Antibody Fv design against a Ruminococcus Knr4/Smi1-like protein

The binder covers several strands and an adjoining helical surface on a Knr4/Smi1-like domain-containing protein from Ruminococcus. This patch mixes hydrophobic side chains with acidic groups and accessible backbone.

Target sequence: MAKNILTQSNDIINYDNLIAVSVEICPIDYAEDRVVDEPCIVAMDVNGGQTILFHSPNEDEVCAAMSDFIRWLQNEAFSTFEMPEGNEGGDA

Starting Fv: VH: EVQLVESGGGLVQPGGSLRLSCAASGYSILFLVINWVRQAPGKGLEWVGWIGNIGNITTYAADFKRRFTFSLDTSKSTAYLQMNSLRAEDTAVYYCAKFPFPGPRGYPSRVVWGQGTLVTVSS VL: DIQLTQSPSSLSASVGDRVTITCSASQDIENNVNWYQQKPGKAPKVLIYFASTLASGVPSRFSGSGSGTDFTLTISSLQPEDFATYYCQQSDGGIYTFGQGTKVEIK

This is the structural model for those sequences.
């Protein structure tokens, strides 16, 4: 069964093409040319390409998402793992 | 903060085996891609390879594929480097390290080196 | 395999000198070059990542430049604590490679 990841930005990537996933610090471009270094989950594919799967200014959110992702890999997993929405839903 | 500490170095005879440990704190070892690097006395840094957190995928520099094996113990937050058929030229300080994740855009990344553990292969 | 060649292999300099170290890659690696400083008996320490981004806590006299195949580490005014060995590192294609190192010695 093919495994996919729905990223925070709603892209779908194929887990089977990945060779590594890691928690990193990434420069995140926000509106108004504001760049902020944030904790992130980054994937690397077989060609060395990388994709940010999830980011949040809250490191605990990133670590929780990573723990959930690892649990999905280790247990009976659905075909698609969904990263949390993070800050995108914070206007409420 | 993330910290890495190596252990398990020592004196071993040619043909022998040795297992090095890299303990992680701050994060689970499963959150990281762990690299091994060695440095022979008076010589430069030599990348040995890395172990990722996906399906125990490993990448070795070509010279090491046959004799060195990486592994993870998730319960101890520890990575291992198993070295077999050791030779005198394997004498080095061995580091575990977390490097900037590779990619087409420069990301500010945490870089962590352990302090190293010395392996001496001598008869 | 990507090869990295540093130049020079060693140099002698005085405190206050401007020091330039180059790193040439055997193929285009975009900006995937990191620079490390290593003092005797110690683990390496990152100075610059991704060609030009200064690592936290690293003095502003250090700078990096370049893209593609040719990269430069510059120390604008050498200090006593800067006598060390410097390494470039590339990470393109999921493989890491180090240059052979450049030893900066006191004149």

All complexes here are modeled, and the binding outcomes are predictions drawn from them, not measurements. Binder residues are marked HC (heavy chain) or LC (light chain), and unmarked residues are the target's. Numbering is sequential along each chain. Each mutant is compared with the parent sequence, the best design so far.

Consider HC Tyr27→Arg + HC Val33→Leu. The tyrosine lies against Val23, Glu59 and Cys63 and hydrogen-bonds to Glu59, while the valine grazes Ala20, Val21 and Ser22. Predicted binding worsens. Arginine forms a salt bridge to Glu59, but HC Arg110 loses its own, the ring's packing disappears, and leucine adds little. Trading packing for a substitute salt bridge is probably a poor exchange.

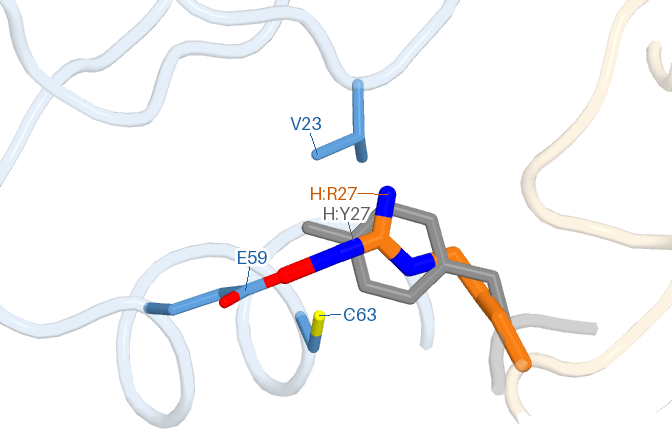
HC Tyr27→Arg near Val23, Glu59 and Cys63, with the old side chain gray, the new one orange and target residues blue. Here and below, any dashes link polar atoms that lie close in one sampled model; the discussion ignores those that don't recur across predictions.

HC Gly106→His + HC Tyr107→Thr replaces a glycine with no stable contact and a tyrosine touching Cys26, Pro27, Gln50 and Ile52. Following these mutations, the Fv is expected to bind about as tightly as the parent sequence, which is retained. Histidine finds no lasting partner and threonine keeps only Cys26, so the ring appears dispensable.

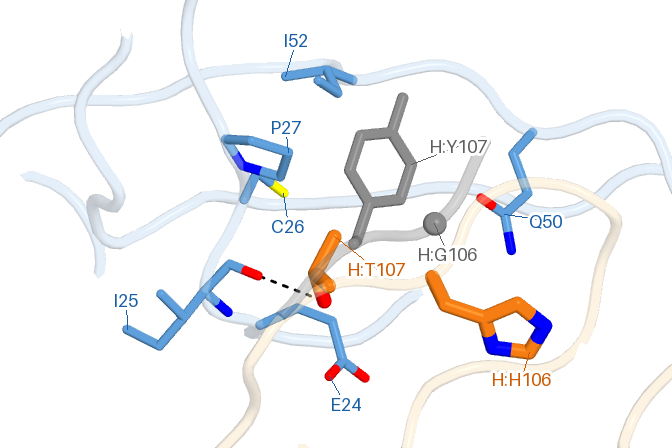
HC Gly106→His + HC Tyr107→Thr near Cys26, Pro27, Gln50 and Ile52.

HC Ile54→Arg + HC Tyr107→Met changes that tyrosine and an isoleucine nestled against Tyr15, Leu18, Ala20 and Val21. When binding is modeled, the result is a loss. Arginine reaches only Tyr15, albeit with a hydrogen bond, and methionine keeps Cys26 and Pro27. Since the tyrosine seems replaceable, putting charge on a hydrophobic patch is the likelier cause.

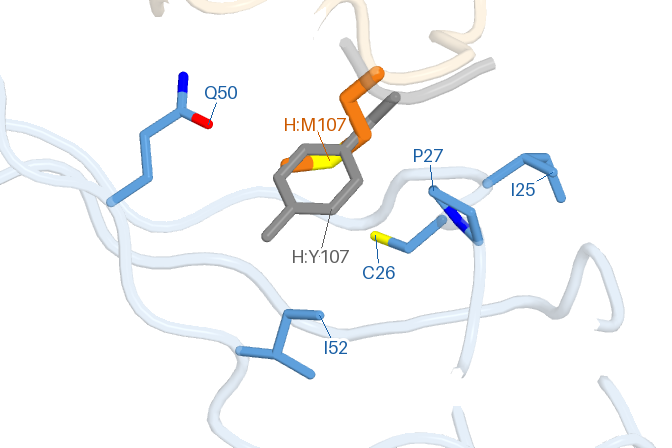
HC Tyr107→Met near Cys26, Pro27, Gln50 and Ile52.

HC Phe31→Ile + HC Tyr107→Glu alters the same tyrosine and a phenylalanine that rests on Val23, Cys63 and Met66, its backbone hydrogen-bonded to Ser22 and Val23. For predicted binding, the pair is very harmful. The mutant cannot be placed reliably on the target, so contacts offer no explanation.

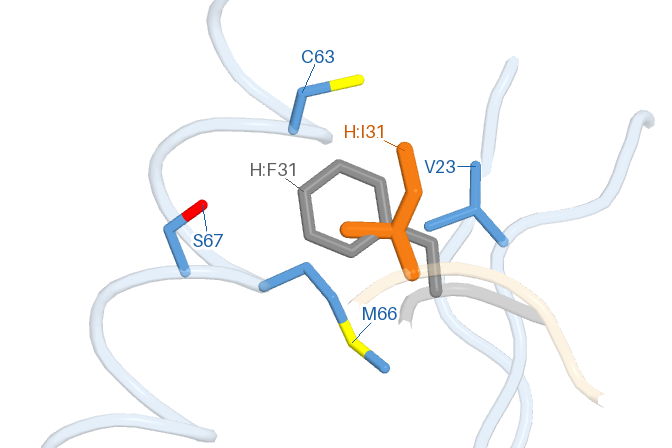
HC Phe31→Ile near Val23, Cys63, Met66 and Ser67.

Through HC Asn53→Phe + HC Phe101→His, the binder changes at an asparagine hydrogen-bonded to the Val21 backbone and a ring spanning Ala20, Ser22, Glu24, Val42, Ala43, Met44 and Gln50. Its computed affinity falls steeply, and no dependable pose emerges. Phenylalanine lacks the asparagine's amide and histidine is more polar than the ring it replaces; either could matter.

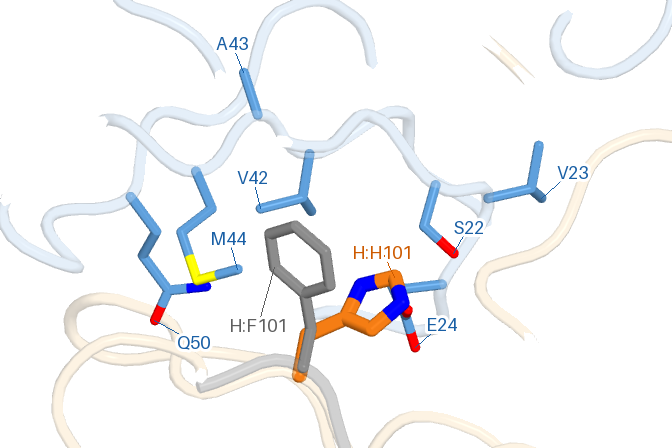
HC Phe101→His laid onto the parent's pose, near Ser22, Glu24, Val42 and Met44.

Consider HC Asn53→Ala + HC Phe99→Gly, which changes the same asparagine and a phenylalanine without steady target contact. Modeled binding is far worse, and the binding geometry is uncertain. The missing hydrogen bond to Val21 may be responsible, or glycine may loosen the third HC loop.

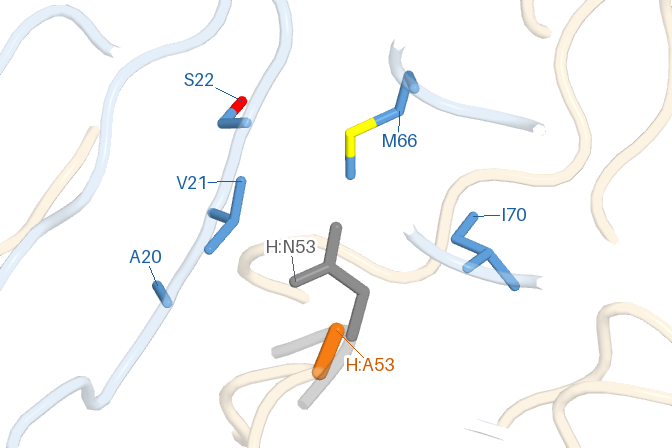
HC Asn53→Ala near Val21, Met66 and Ile70.

HC Trp50→Phe + LC Gly94→Leu replaces a tryptophan covering Ile19, Ala20 and Met44 and a glycine that just reaches Met44. Following these mutations, the Fv is predicted to bind more tightly, and it becomes the parent sequence. Phenylalanine only brushes Ile19, while leucine takes over the packing on Ile19 and Met44. This hydrophobic patch may be better covered from the light chain, though neither mutation is tested alone.

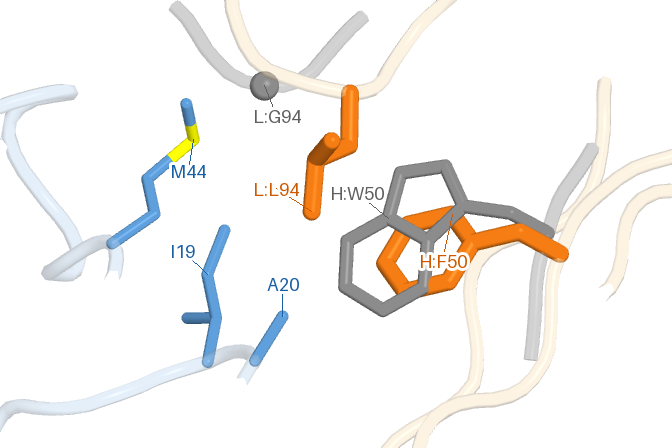
HC Trp50→Phe + LC Gly94→Leu near Ile19, Ala20 and Met44.

In HC Phe31→Ile + HC Arg105→Lys, the outgoing phenylalanine touches Val23, Cys63, Met66 and Ile70. The arginine touches Pro27, hydrogen-bonds to its backbone and forms a salt bridge with Asp29. The computed result for binding is a large loss. Isoleucine keeps only Val23 and Met66, without the backbone hydrogen bond to Val23, and lysine holds no stable contact. A short, branched side chain probably spans strand and helix less well than the ring.

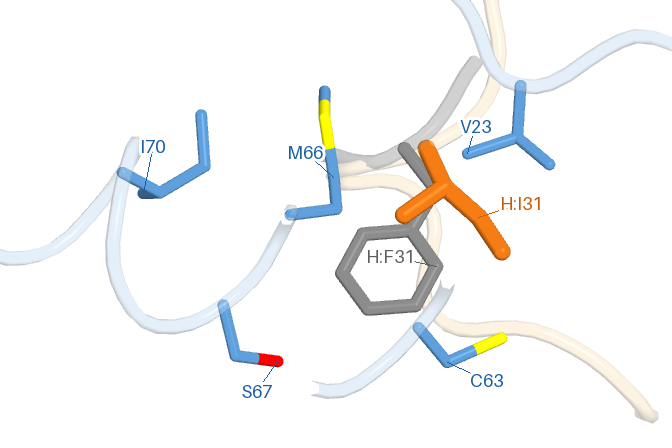
HC Phe31→Ile near Val23, Cys63, Met66 and Ile70.

HC Val33→Gln + HC Pro102→Ser changes the valine skimming Ala20 to Ser22 and a proline that sits on Met44, its backbone hydrogen-bonded to Gln50. For modeled binding, this is harmful. Glutamine gains hydrogen bonds to Ser22 and the Val21 backbone, but serine keeps only the Gln50 bond, and HC Phe31 loses its backbone bond to Val23. The added polar contacts apparently do not repay these losses.

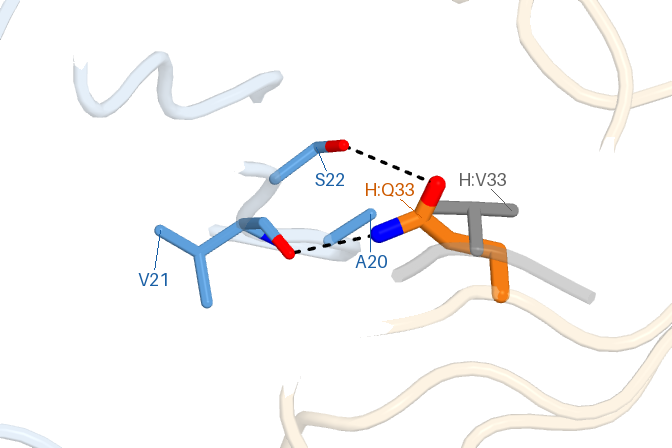
HC Val33→Gln near Ala20, Val21 and Ser22.

Through HC Phe101→Tyr + HC Arg105→Leu, the binder changes at the ring now on Ser22, Glu24, Val42 and Met44 and at the arginine engaging Pro27 and Asp29. Its predicted affinity rises, and this mutant becomes the parent sequence. Tyrosine lies on Glu24, Val42, Met44 and Gln50, and leucine settles against Gln50 and Ile52. Packing on this strand may be worth more than a salt bridge that competes with water, but the credit belongs to the pair.

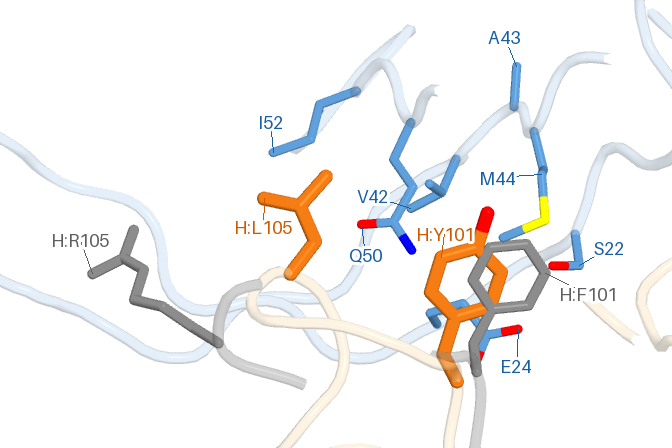
HC Phe101→Tyr + HC Arg105→Leu near Glu24, Val42, Met44, Gln50 and Ile52.

Consider HC Asn53→Tyr + HC Lys98→Gly, at the hydrogen bond to the Val21 backbone and the salt bridge to Glu24, respectively. Expected binding worsens sharply, and the model settles on no trustworthy complex. Removing both polar anchors is a plausible cause.

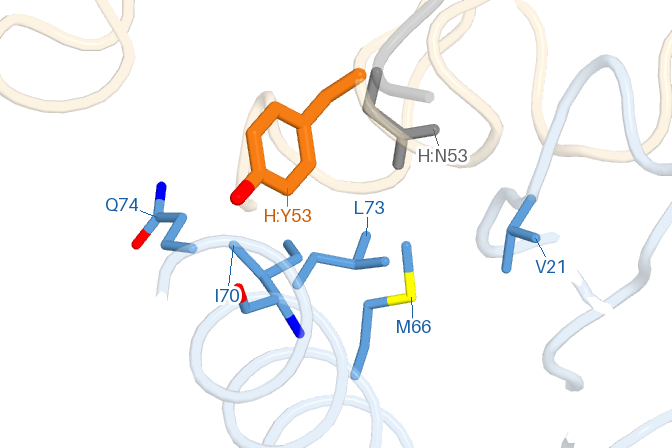
HC Asn53→Tyr laid onto the parent's pose, near Val21, Met66 and Ile70.

HC Val33→His + HC Leu105→His replaces the valine lightly touching Ala20 and Ser22 and the leucine on Gln50 and Ile52. Following these mutations, the Fv is predicted to bind much less tightly. HC His33 only grazes Ser22 and Glu24, and HC His105 has no lasting contact. Hydrophobic packing seems to be surrendered for little return.

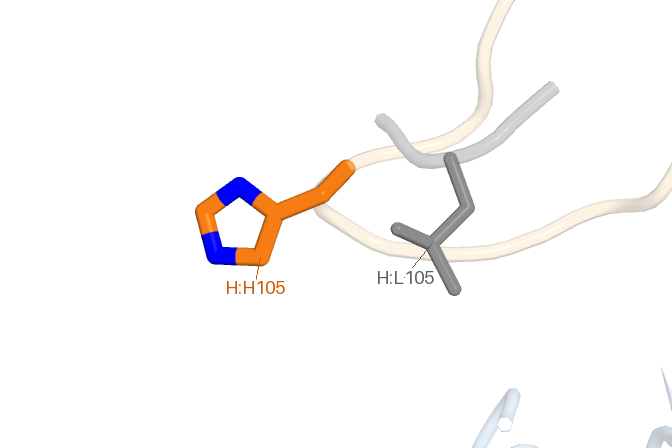
HC Leu105→His, with the parent binder laid onto the mutant's pose.

HC Val33→Asn + HC Ile54→Tyr changes that valine and the isoleucine covering Tyr15 and Leu18 through Val21. When binding is computed, the result is a large loss. There is no reliable pose to interpret, though a bulky, hydroxyl-bearing ring may fit the isoleucine's site poorly.

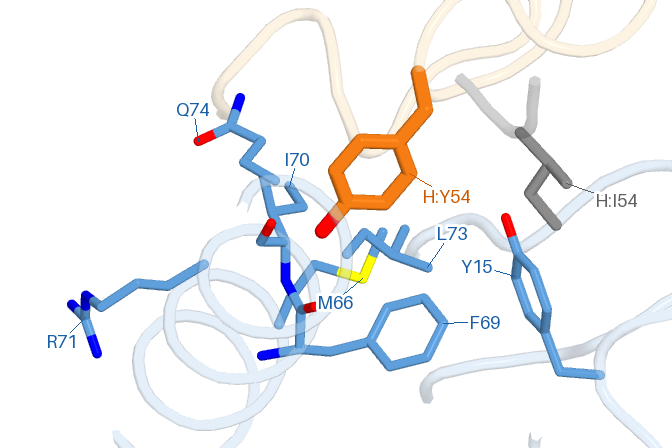
HC Ile54→Tyr laid onto the parent's pose, near Tyr15, Met66, Phe69 and Ile70.

HC Phe31→Leu + LC Gly93→Arg replaces the ring on Val23, Cys63, Met66 and Ile70 and a glycine at the fringe of Met44. For predicted binding, the pair is severely harmful. The mutant's placement is uncertain, so losing the ring and adding a bulky charge beside Met44 both remain possible causes.

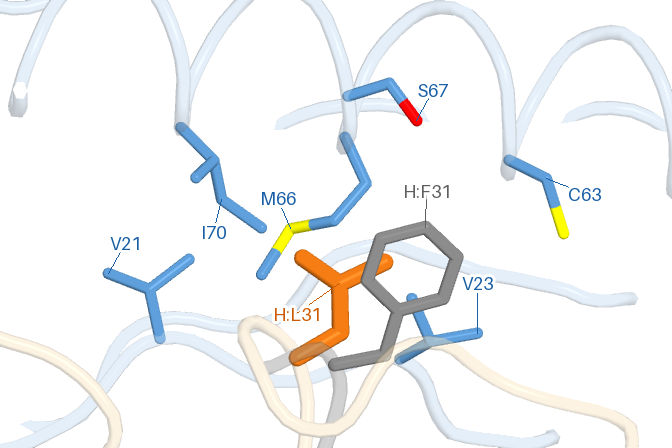
HC Phe31→Leu laid onto the parent's pose, near Val23, Cys63, Met66 and Ile70.

Through HC Val33→Leu + HC Leu105→Asp, the binder changes at its light contact with Ala20 and Ser22 and its packing on Gln50 and Ile52. Its modeled affinity falls. HC Leu33 meets Ala20 and Ser22 more fully, but aspartate makes no stable contact. Uncovering Ile52 may outweigh the added packing, or the larger HC Leu33 may itself carry a cost.

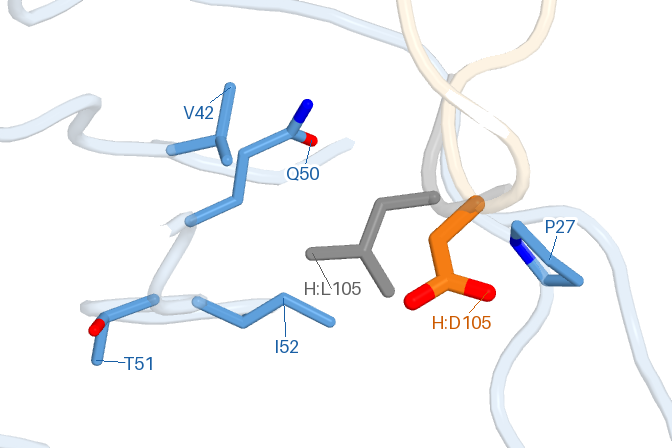
HC Leu105→Asp near Pro27, Gln50 and Ile52.

Consider HC Val33→Met + HC Ser109→Tyr, which enlarges the same valine and a serine just reaching Glu24 and Ile25. Predicted binding worsens greatly. Methionine rests on Ala20 and tyrosine on Ile25, so the contacts do not explain the loss; crowding is one possibility.

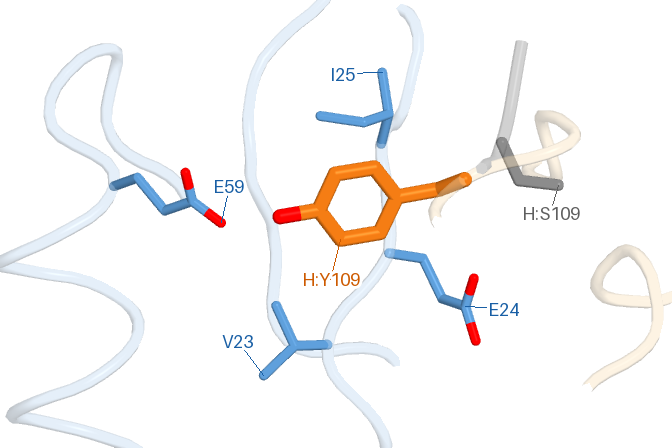
HC Ser109→Tyr near Val23, Glu24, Ile25 and Glu59.

LC Glu30→Gly + LC Leu94→Phe replaces a glutamate with no persistent contact and the leucine on Ile19 and Met44. Following these mutations, the Fv is expected to bind about as tightly as the parent sequence, which is retained. Phenylalanine keeps both contacts and adds Ala20, suggesting that leucine already covers the patch adequately.

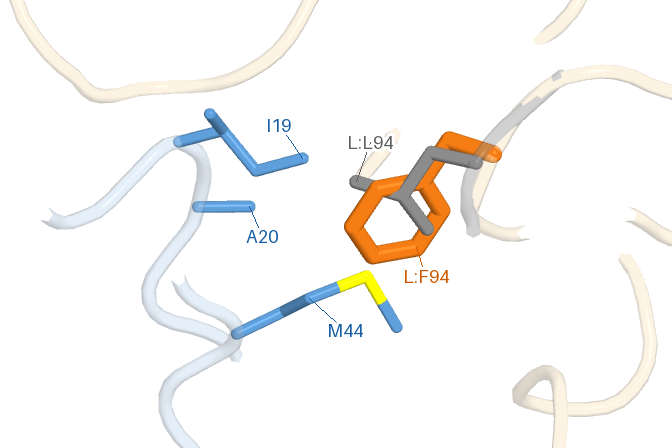
LC Leu94→Phe near Ile19, Ala20 and Met44.

The best design overall carries HC Trp50→Phe + HC Phe101→Tyr + HC Arg105→Leu + LC Gly94→Leu. It is predicted to bind far better than the starting Fv, with moderate confidence in the modeled interface.

Final Fv: VH: EVQLVESGGGLVQPGGSLRLSCAASGYSILFLVINWVRQAPGKGLEWVGFIGNIGNITTYAADFKRRFTFSLDTSKSTAYLQMNSLRAEDTAVYYCAKFPYPGPLGYPSRVVWGQGTLVTVSS VL: DIQLTQSPSSLSASVGDRVTITCSASQDIENNVNWYQQKPGKAPKVLIYFASTLASGVPSRFSGSGSGTDFTLTISSLQPEDFATYYCQQSDGLIYTFGQGTKVEIK

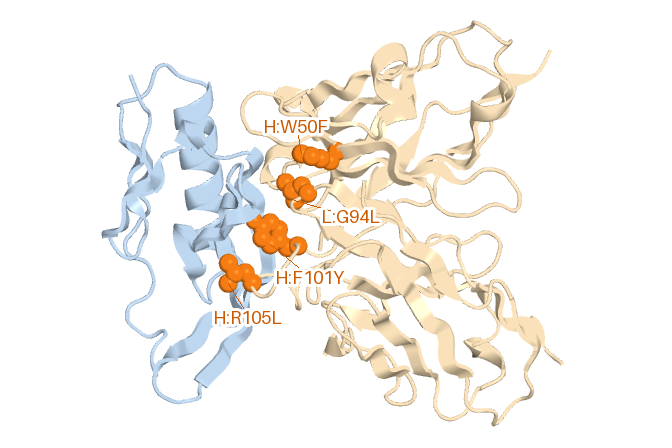
The final complex, with the target pale blue, the binder pale orange and side chains that differ from the start as orange spheres.

The predictions favor hydrophobic coverage held in place by a few polar anchors, although every mutation comes paired and single-position preferences are inferences. The coverage comes from aromatic HC Phe31 between Val23 and the helix bearing Cys63 and Met66, aliphatic HC Ile54 on Tyr15 and Leu18 through Val21, aromatic HC Tyr101 over Val42 and Met44, and HC Leu105 on Gln50 and Ile52. With HC Phe50 in place, either leucine or phenylalanine at LC position 94 suits Ile19 and Met44. The anchors to preserve are HC Asn53 to the Val21 backbone, HC Lys98 to Glu24, and HC Tyr27 and HC Arg110 to Glu59.

HC positions 106 and 107 and LC position 30 appear to allow some variation. The predictions disfavor mutants that put an aliphatic residue at HC position 31, arginine or tyrosine at HC position 54, or a polar or charged residue at HC position 105. Every mutant replacing HC Asn53 or HC Val33 also fares worse, so keep the asparagine's amide and the compact valine, even where a larger side chain would add contacts.